Side-chain swaps in a minibinder against MutT

The target is the 8-oxo-dGTP pyrophosphatase MutT, a NUDIX family enzyme from Alphaproteobacteria.

Target sequence: MKQRKQVGAIAYQDDPAVGLRILLVTSRETGRWVIPKGWPMKAKRPHQAAEQEAFEEAGIEGRIAKKATGCYHYPKRLRSGEVIACRVKVFAMTVDRLAGTWPEALERRREWFTPEEAANAVQEPELAELLRSLQRLIETPKAS

Starting binder sequence: QDFIDFLFDDEDLSIDQIIFKILLHLYKIYAQLYREKKGNLSDSDYEIFQFLKKLVNLYEDDD

This is the structural model for those sequences.
């Protein structure tokens, strides 16, 4: 099966009261919790495309890491009914602020989760593992 | 010209795939304008922007 490539952002903030928090968004059709993600852009590096998706889908403004934190896979259903395999390259992104108006505000909700809550909220096991491991991953960058 | 190169980069595209690439490209232009204007689009630009969002969604289920 041909694999299609996407990029995504795990947006996080270190809250003094509760520790690390992760921002998730709802999918447009079924309202399930996901990270902001989308297709790569030829004119942009993968981390830059992920930053743009984070703003478009969730109104996130912040700083995105150049190096991927990991990846996950999910089956994507197209409107035609075709199911394709998608591999999402994931970048960690610190949140500086949340915009009050953003491109997809009418279509999506956004909410803060602890890493464990976020991992329990998403459907993809590989993404859940990345979310649970986020603190370790941002504190101990992979050699690359 | 970069847009034209983008469209024909995958020479075996179906008509529907070409239409989707065009719609997605237009949506991203309007999404960037929306960001630059901090949401303050003219009424006509806002209508086009909302329409493009709906069209992209018709070609791709975001679930």
């Amino acid at each position: 099966m041909k694999q299609r490539k996407q990029v995504g952002a795990i947006a996080y903030q270190d809250d003094p009261a509760v520790g690390l928090r992760i921002l998730l968004v709802t999918s447009r059709e079924t309202g399930r919790w996901v990270i902001p993600k989308g297709w790569p852009m030829k004119a942009k590096r993968p981390h830059q495309a992920a930053e743009q998706e984070a703003f478009e889908e969730a109104g996130i403004e912040g700083r995105i890491a150049k190096k991927a934190t990991g990846c996950y896979h999910y089956p994507k259903r197209l409107r035609s009914g075709e199911v394709i395999a998608c591999r999402v390259k994931v970048f960690a992104m610190t949140v500086d602020r949340l915009a009050g108006t953003w491109p997809e505000a009418l279509e999506r909700r956004r909410e803060w989760f602890t890493p464990e809550e976020a991992a329990n909220a998403v459907q993809e096991p590989e993404l859940a593992e990345l979310l649970r491991s986020l603190q370790r991953l941002i504190e101990t960058p992979k050699a690359s | 010209q970069d847009f034209i190169d983008f469209l024909f980069d995958d020479e075996d595209l179906s008509i529907d795939q070409i239409i989707f690439k065009i719609l997605l490209h237009l949506y991203k232009i309007y999404a960037q304008l929306y960001r630059e204007k901090k949401g303050n689009l003219s009424d006509s630009d806002y209508e086009i922007f909302q329409f493009l969002k709906k069209l992209v969604n018709l070609y791709e289920d975001d679930d």

All structures here are computed rather than measured, and every verdict on binding is a prediction drawn from a modeled interface.

What does Y27F, in the binder's second helix, do to the starting design?

Result: The variant scores far below the start, which remains the parent sequence. Binder Tyr27 packs against and hydrogen-bonds to the target's Glu104. Phenylalanine keeps the ring but lacks the hydroxyl, and no reliable complex emerges, suggesting that this hydrogen bond helps anchor the binder.

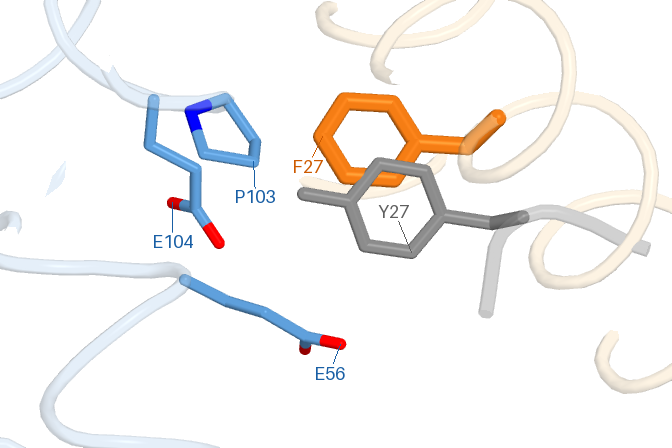
Y27F near target Glu56, Pro103 and Glu104, with the old side chain in gray, the new one in orange and target residues in blue. In every panel, a dashed line is a polar contact in that particular model; the text follows the consensus of the predictions, so the two can differ.

How does N57T, in the third helix, fare?

Result: It is predicted to impair binding and is dropped. Asn57 hydrogen-bonds to the target's Arg28 and Glu29, whereas threonine only grazes Arg28. The binder's tail also loses contacts with target Ser27, Glu29 and Thr30, so the amide may help position it.

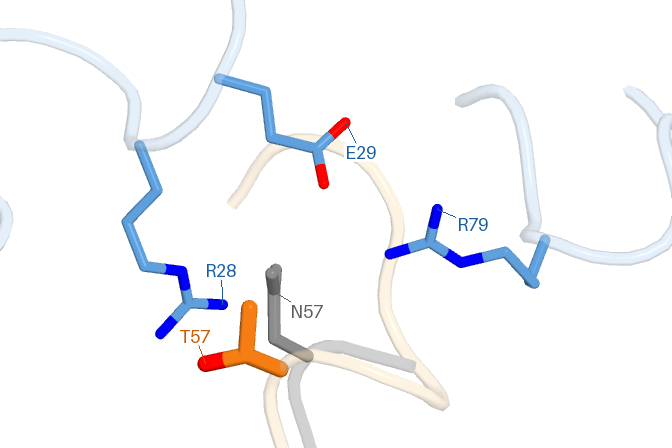
N57T with target Arg28, Glu29 and Arg79.

What if Y34I, in the second helix, comes together with Q50N and N57V in the third?

Result: The variant scores about level with the parent sequence, which stays. Ile34 keeps tyrosine's contact with target Pro103 but loses Trp102, and Asn50 gives up a faint touch on the target. Val57 trades hydrogen bonds with target Arg28 and Glu29 for one from its backbone to Arg79. New salt bridges, from binder Arg35 to target Glu61 and binder Glu60 to target Arg28, may offset the losses.

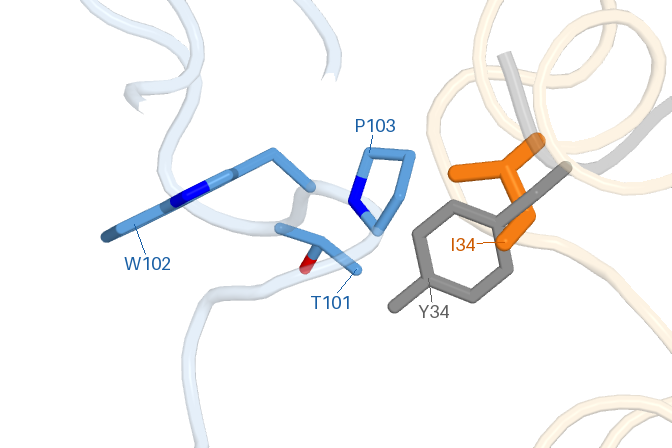
Y34I with target Thr101, Trp102 and Pro103.

What happens when N57D puts a charge in the third helix?

Result: Predicted binding is greatly impaired, and the swap is discarded. The model finds no dependable placement for the binder. Aspartate resembles asparagine in shape but cannot donate a side-chain hydrogen bond, and its charge may repel the target's Glu29.

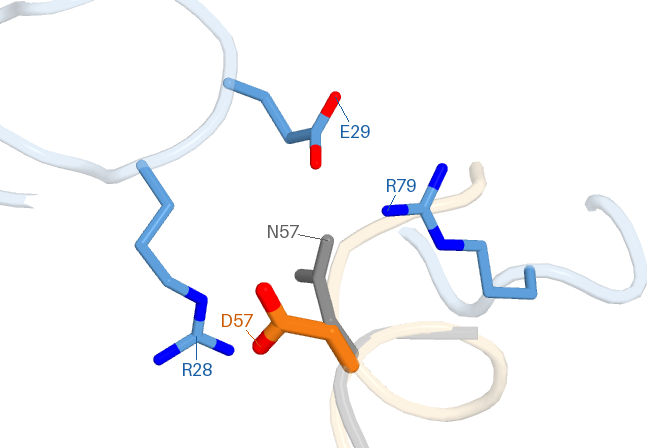
N57D laid onto the earlier design's pose, with target Arg28, Glu29 and Arg79.

What about K28M, in the second helix?

Result: This variant scores far below the parent sequence and is set aside. Lys28 lies against the target's Met41 and forms salt bridges with Glu53 and Glu56. Methionine offers a similar flexible chain without the charge, and the complex becomes uncertain, so those salt bridges probably matter.

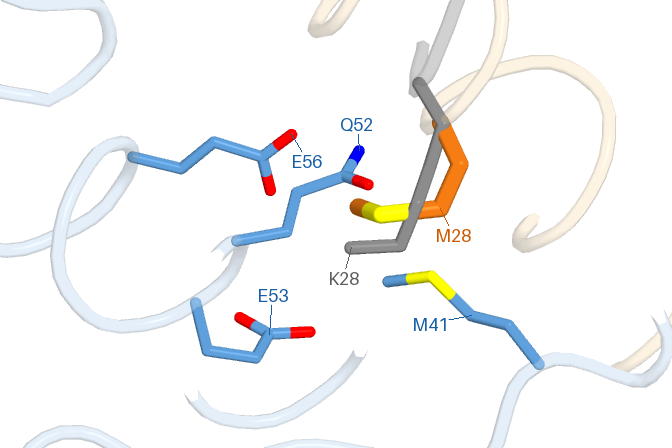
K28M with target Met41, Gln52, Glu53 and Glu56.

How does D63E, at the tip of the binder's tail, compare?

Result: It scores below the parent sequence and is not kept. Asp63 hydrogen-bonds to the target's Ser27 and Thr30 and pairs with Arg32. The longer glutamate merely brushes target Glu29 and Arg77, while binder Glu60 loses its salt bridge to target Lys76. Reach appears to count alongside charge.

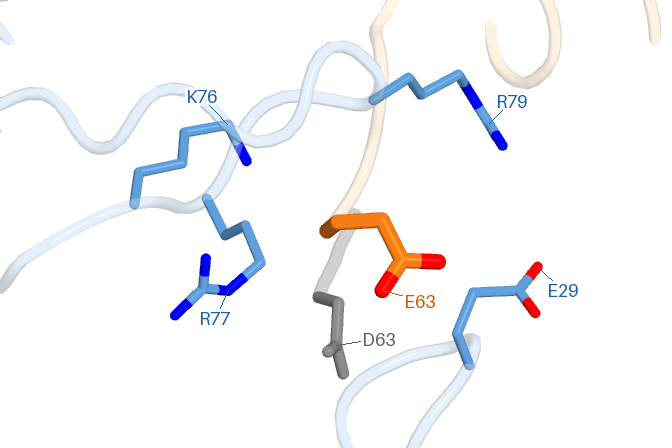
D63E, with the old binder laid onto the new pose, near target Glu29, Lys76, Arg77 and Arg79.

What follows from F49E, in the third helix?

Result: The swap is predicted to impair binding severely and is rejected. Phe49 rests on the target's Pro103, a good nonpolar partner for an aromatic ring. With glutamate there is no convincing complex, plausibly because a charge replaces that packing.

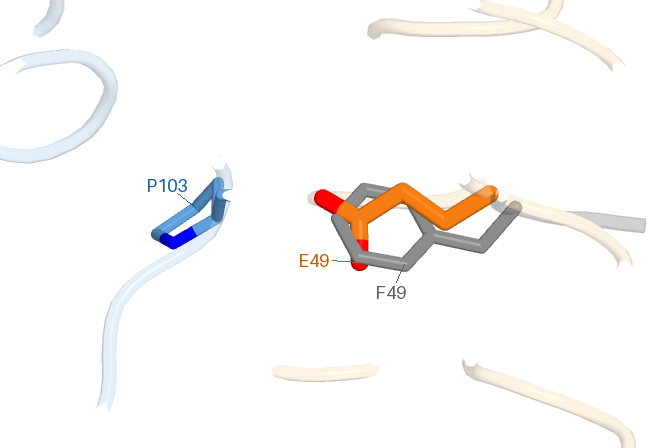
F49E laid onto the earlier design's pose, with target Pro103.

What does an aromatic ring do at binder position 28, through K28Y?

Result: The variant falls far below the parent sequence and is dropped. Again the binder has no trustworthy position. Tyrosine can pack and hydrogen-bond, but like methionine it supplies no positive charge for the target's Glu53 and Glu56, which is the likely common cause.

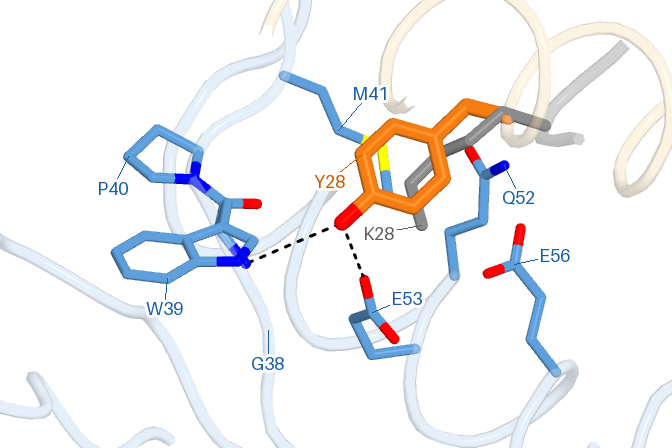
K28Y with target Gly38, Trp39, Pro40, Met41, Gln52, Glu53 and Glu56.

And L58F, late in the third helix?

Result: It scores far below the parent sequence, which stands. Leu58 only skims the target's Arg79, yet with phenylalanine the model cannot settle on a complex. So faint a contact does not explain the loss, though the ring may crowd its surroundings.

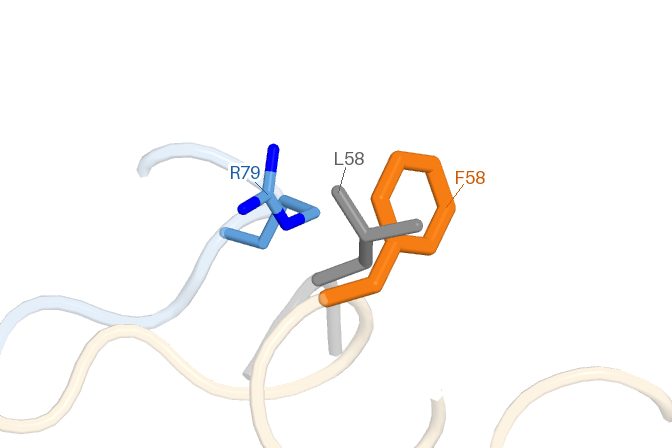
L58F with target Arg79.

What does D63P do to the tail?

Result: Predicted binding is heavily impaired, and the swap is discarded. No reliable arrangement is found. Proline restricts the backbone and removes the acidic side chain that engages the target's Ser27, Thr30 and Arg32; either change could be responsible.

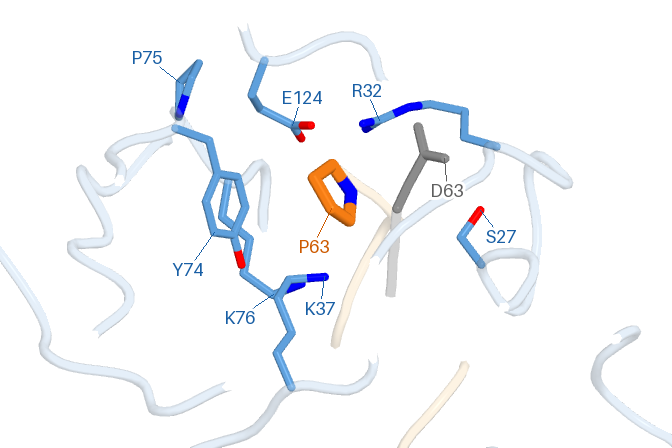
D63P with target Ser27, Arg32, Lys37, Tyr74, Pro75, Lys76 and Glu124.

How about D61G, earlier in the same tail?

Result: The swap is predicted to improve binding, and this variant becomes the parent sequence. Asp61 presses against the target's Glu29, placing negative charges together. Glycine removes that pairing, and its backbone hydrogen-bonds to target Arg28. Binder Glu60 gains a salt bridge to the same arginine, though binder Asp62 loses one to target Arg108. Reduced repulsion and added flexibility probably let the tail settle better.

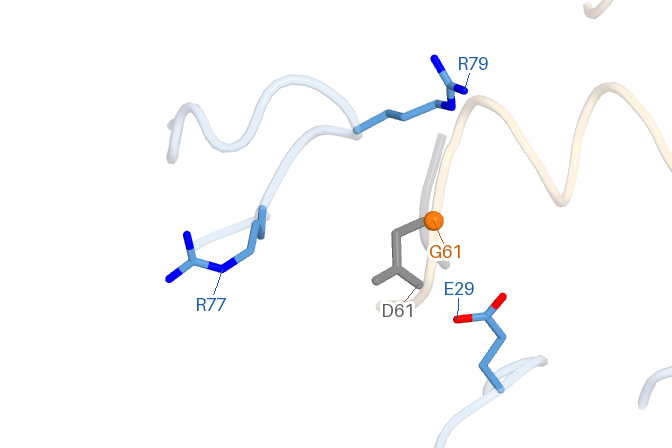
D61G with target Glu29, Arg77 and Arg79.

What comes of Y34F, in the second helix?

Result: It scores above the parent sequence and is carried forward with D61G. Tyr34 packs on the target's Trp102 and Pro103, and Phe34 adds Thr101. Binder Leu58 also settles against target Arg79. The ring seems to be the useful part here, perhaps seating better without its hydroxyl.

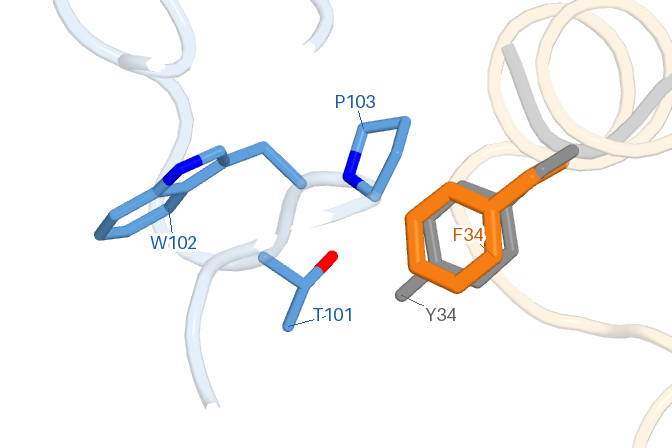
Y34F with target Thr101, Trp102 and Pro103.

What if F20L and F34Y, in the second helix, are combined with F49L in the third?

Result: Together they score below the parent sequence and are dropped. Tyr34 actually gains hydrogen bonds to the target's Thr101 and Trp102 backbone. However, Leu20 hardly reaches target Trp39, where Phe20 packs, and Leu49 loses target Pro103. Lost aromatic packing may outweigh the new bonds, but the swaps' effects cannot be separated.

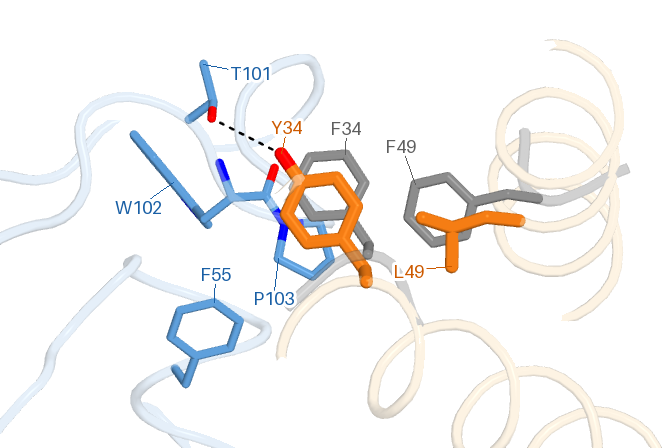
F34Y and F49L with target Phe55, Thr101, Trp102 and Pro103.

How do I29E and A31T, in the second helix, fare alongside Q50E in the third?

Result: The combination is predicted to improve binding, and all three swaps enter the parent sequence. Thr31 keeps alanine's packing on the target's Glu56 and Pro103 and adds a hydrogen bond to Glu56, while binder Phe34 now reaches target Phe55. Binder position 29 makes no lasting contact either way, and Glu50 sits near the like-charged target Glu107. The threonine is a plausible contributor, but no variant isolates it.

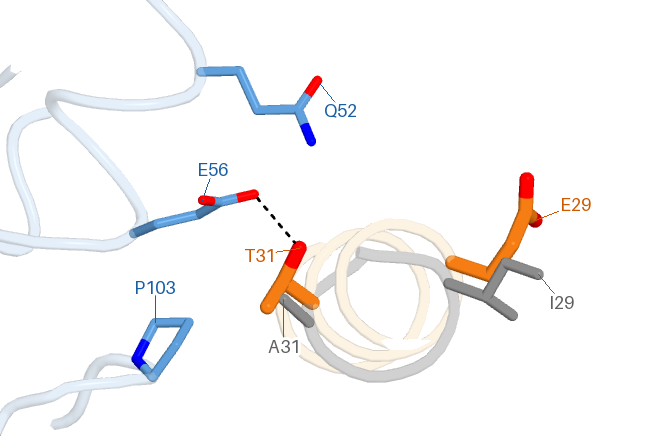
A31T and I29E with target Gln52, Glu56 and Pro103.

What about H25Y, in the second helix, with the loop swaps L13K and K38G?

Result: Predicted binding is essentially unchanged, and the parent sequence is retained. Binder positions 13 and 25 have no persistent target contact before or after, and position 38 only grazes the target's Thr101. Their peripheral placement probably explains the tolerance.

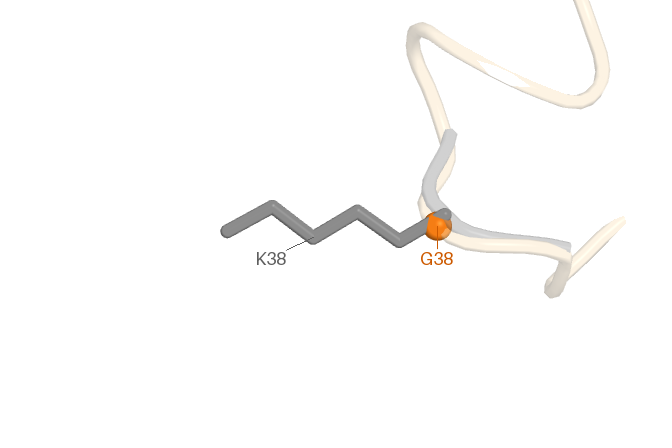
K38G, with no target residue close enough to draw.

What happens with F6L in the first helix, K38R in a loop and K53A in the third helix?

Result: The variant scores far below the parent sequence and is rejected. Lys53 hydrogen-bonds to the backbone of the target's Pro103 and forms a salt bridge with Glu107; alanine can do neither. Leu6 loses only a faint contact with target Lys42, and Arg38 still skims target Thr101. K53A is therefore the main suspect, although it is not tested alone.

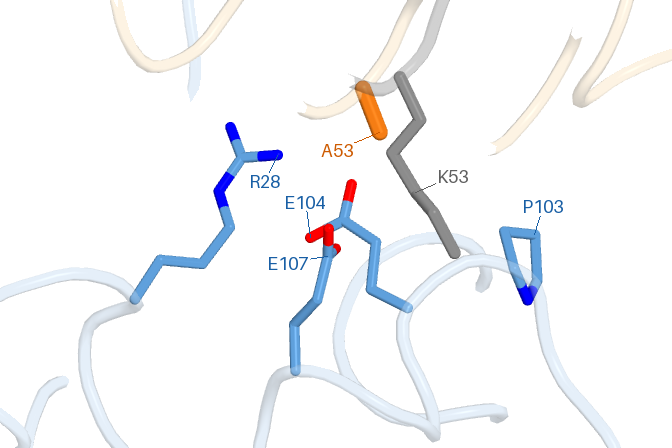
K53A with target Arg28, Pro103, Glu104 and Glu107.

What does the loop swap K38A do by itself?

Result: It scores about the same as the parent sequence and is not adopted. Alanine, like lysine, makes only glancing contact with the target's Thr101, so a long charged side chain seems unnecessary here.

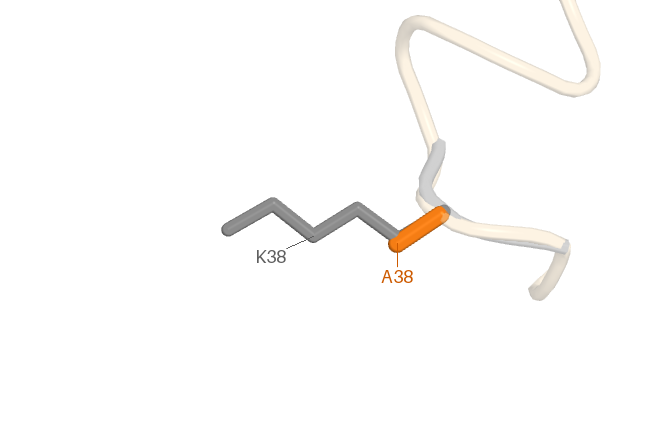
K38A, with no target residue near enough to show.

How do F34L in the second helix, N57V in the third and D63F in the tail fare together?

Result: They are predicted to impair binding sharply and are discarded. Leu34 keeps the target's Trp102 and Pro103 but loses Phe55 and Thr101. Val57 touches target Arg28 without asparagine's hydrogen bond. Asp63, which in this parent sequence forms salt bridges with target Arg28 and Arg108, gives way to a phenylalanine whose backbone bonds to target Arg4. N57V also appears in a level-scoring variant, so it need not be the cause.

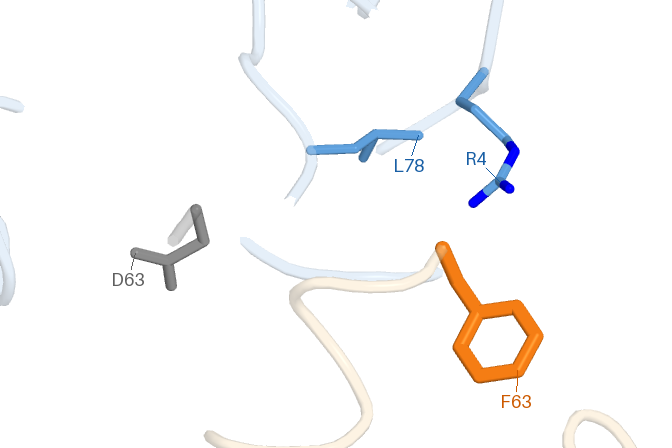
D63F, with the old binder laid onto the new pose, near target Arg4 and Leu78.

What about Y27D and R35L, in the second helix, with E60L in the third?

Result: The variant scores far below the parent sequence and is dropped, with no credible complex modeled. Tyr27 can no longer bond to the target's Glu104, and aspartate may repel it. The leucines cannot reproduce the salt bridges from binder Arg35 to target Glu51 and Glu61, or from binder Glu60 to target Arg28 and Lys76. Any of these losses could contribute.

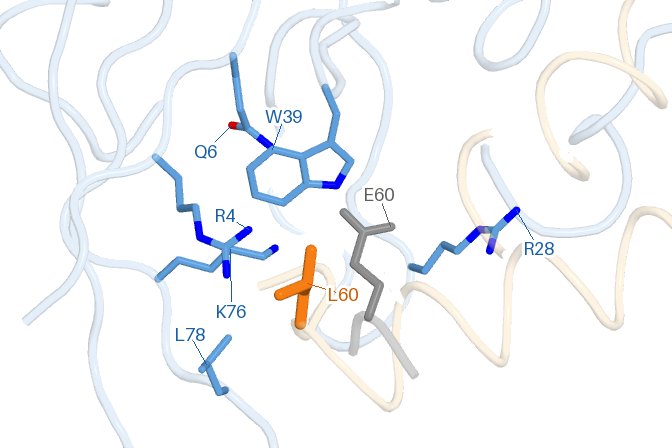
E60L with target Arg4, Gln6, Arg28, Trp39, Lys76 and Leu78.

The best design carries I29E, A31T, Y34F, Q50E and D61G, and scores far above the start.

Final binder sequence: QDFIDFLFDDEDLSIDQIIFKILLHLYKEYTQLFREKKGNLSDSDYEIFEFLKKLVNLYEGDD

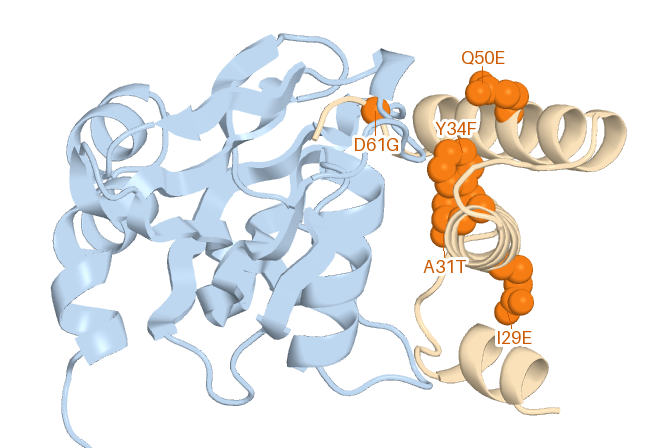
The whole final complex, with the target in pale blue, the binder in pale orange and side chains that differ from the start as orange spheres.

So what does this target want? Against its acidic residues, the predictions favor positive charges and hydrogen-bond donors: binder Lys28 for target Glu53 and Glu56, and binder Tyr27 for target Glu104. With evidence only from combined swaps, they also favor binder Thr31 beside target Glu56, binder Arg35 against target Glu51 and Glu61, and binder Lys53 against target Glu107.

On the nonpolar surfaces, they favor aromatic rings: binder Phe34 and Phe49 around target Pro103 and, less certainly, binder Phe20 on target Trp39. Around the target's Arg28, they favor the binder's neutral Asn57, followed by a flexible acidic stretch with Glu60, Gly61 and a short Asp63. Binder positions 13, 25 and 38 appear tolerant.

The predictions disfavor removing the charge of binder Lys28 or the hydroxyl of Tyr27, placing an acid at binder position 49, 57 or 61, enlarging Leu58 to phenylalanine, and lengthening or stiffening the tip of the tail.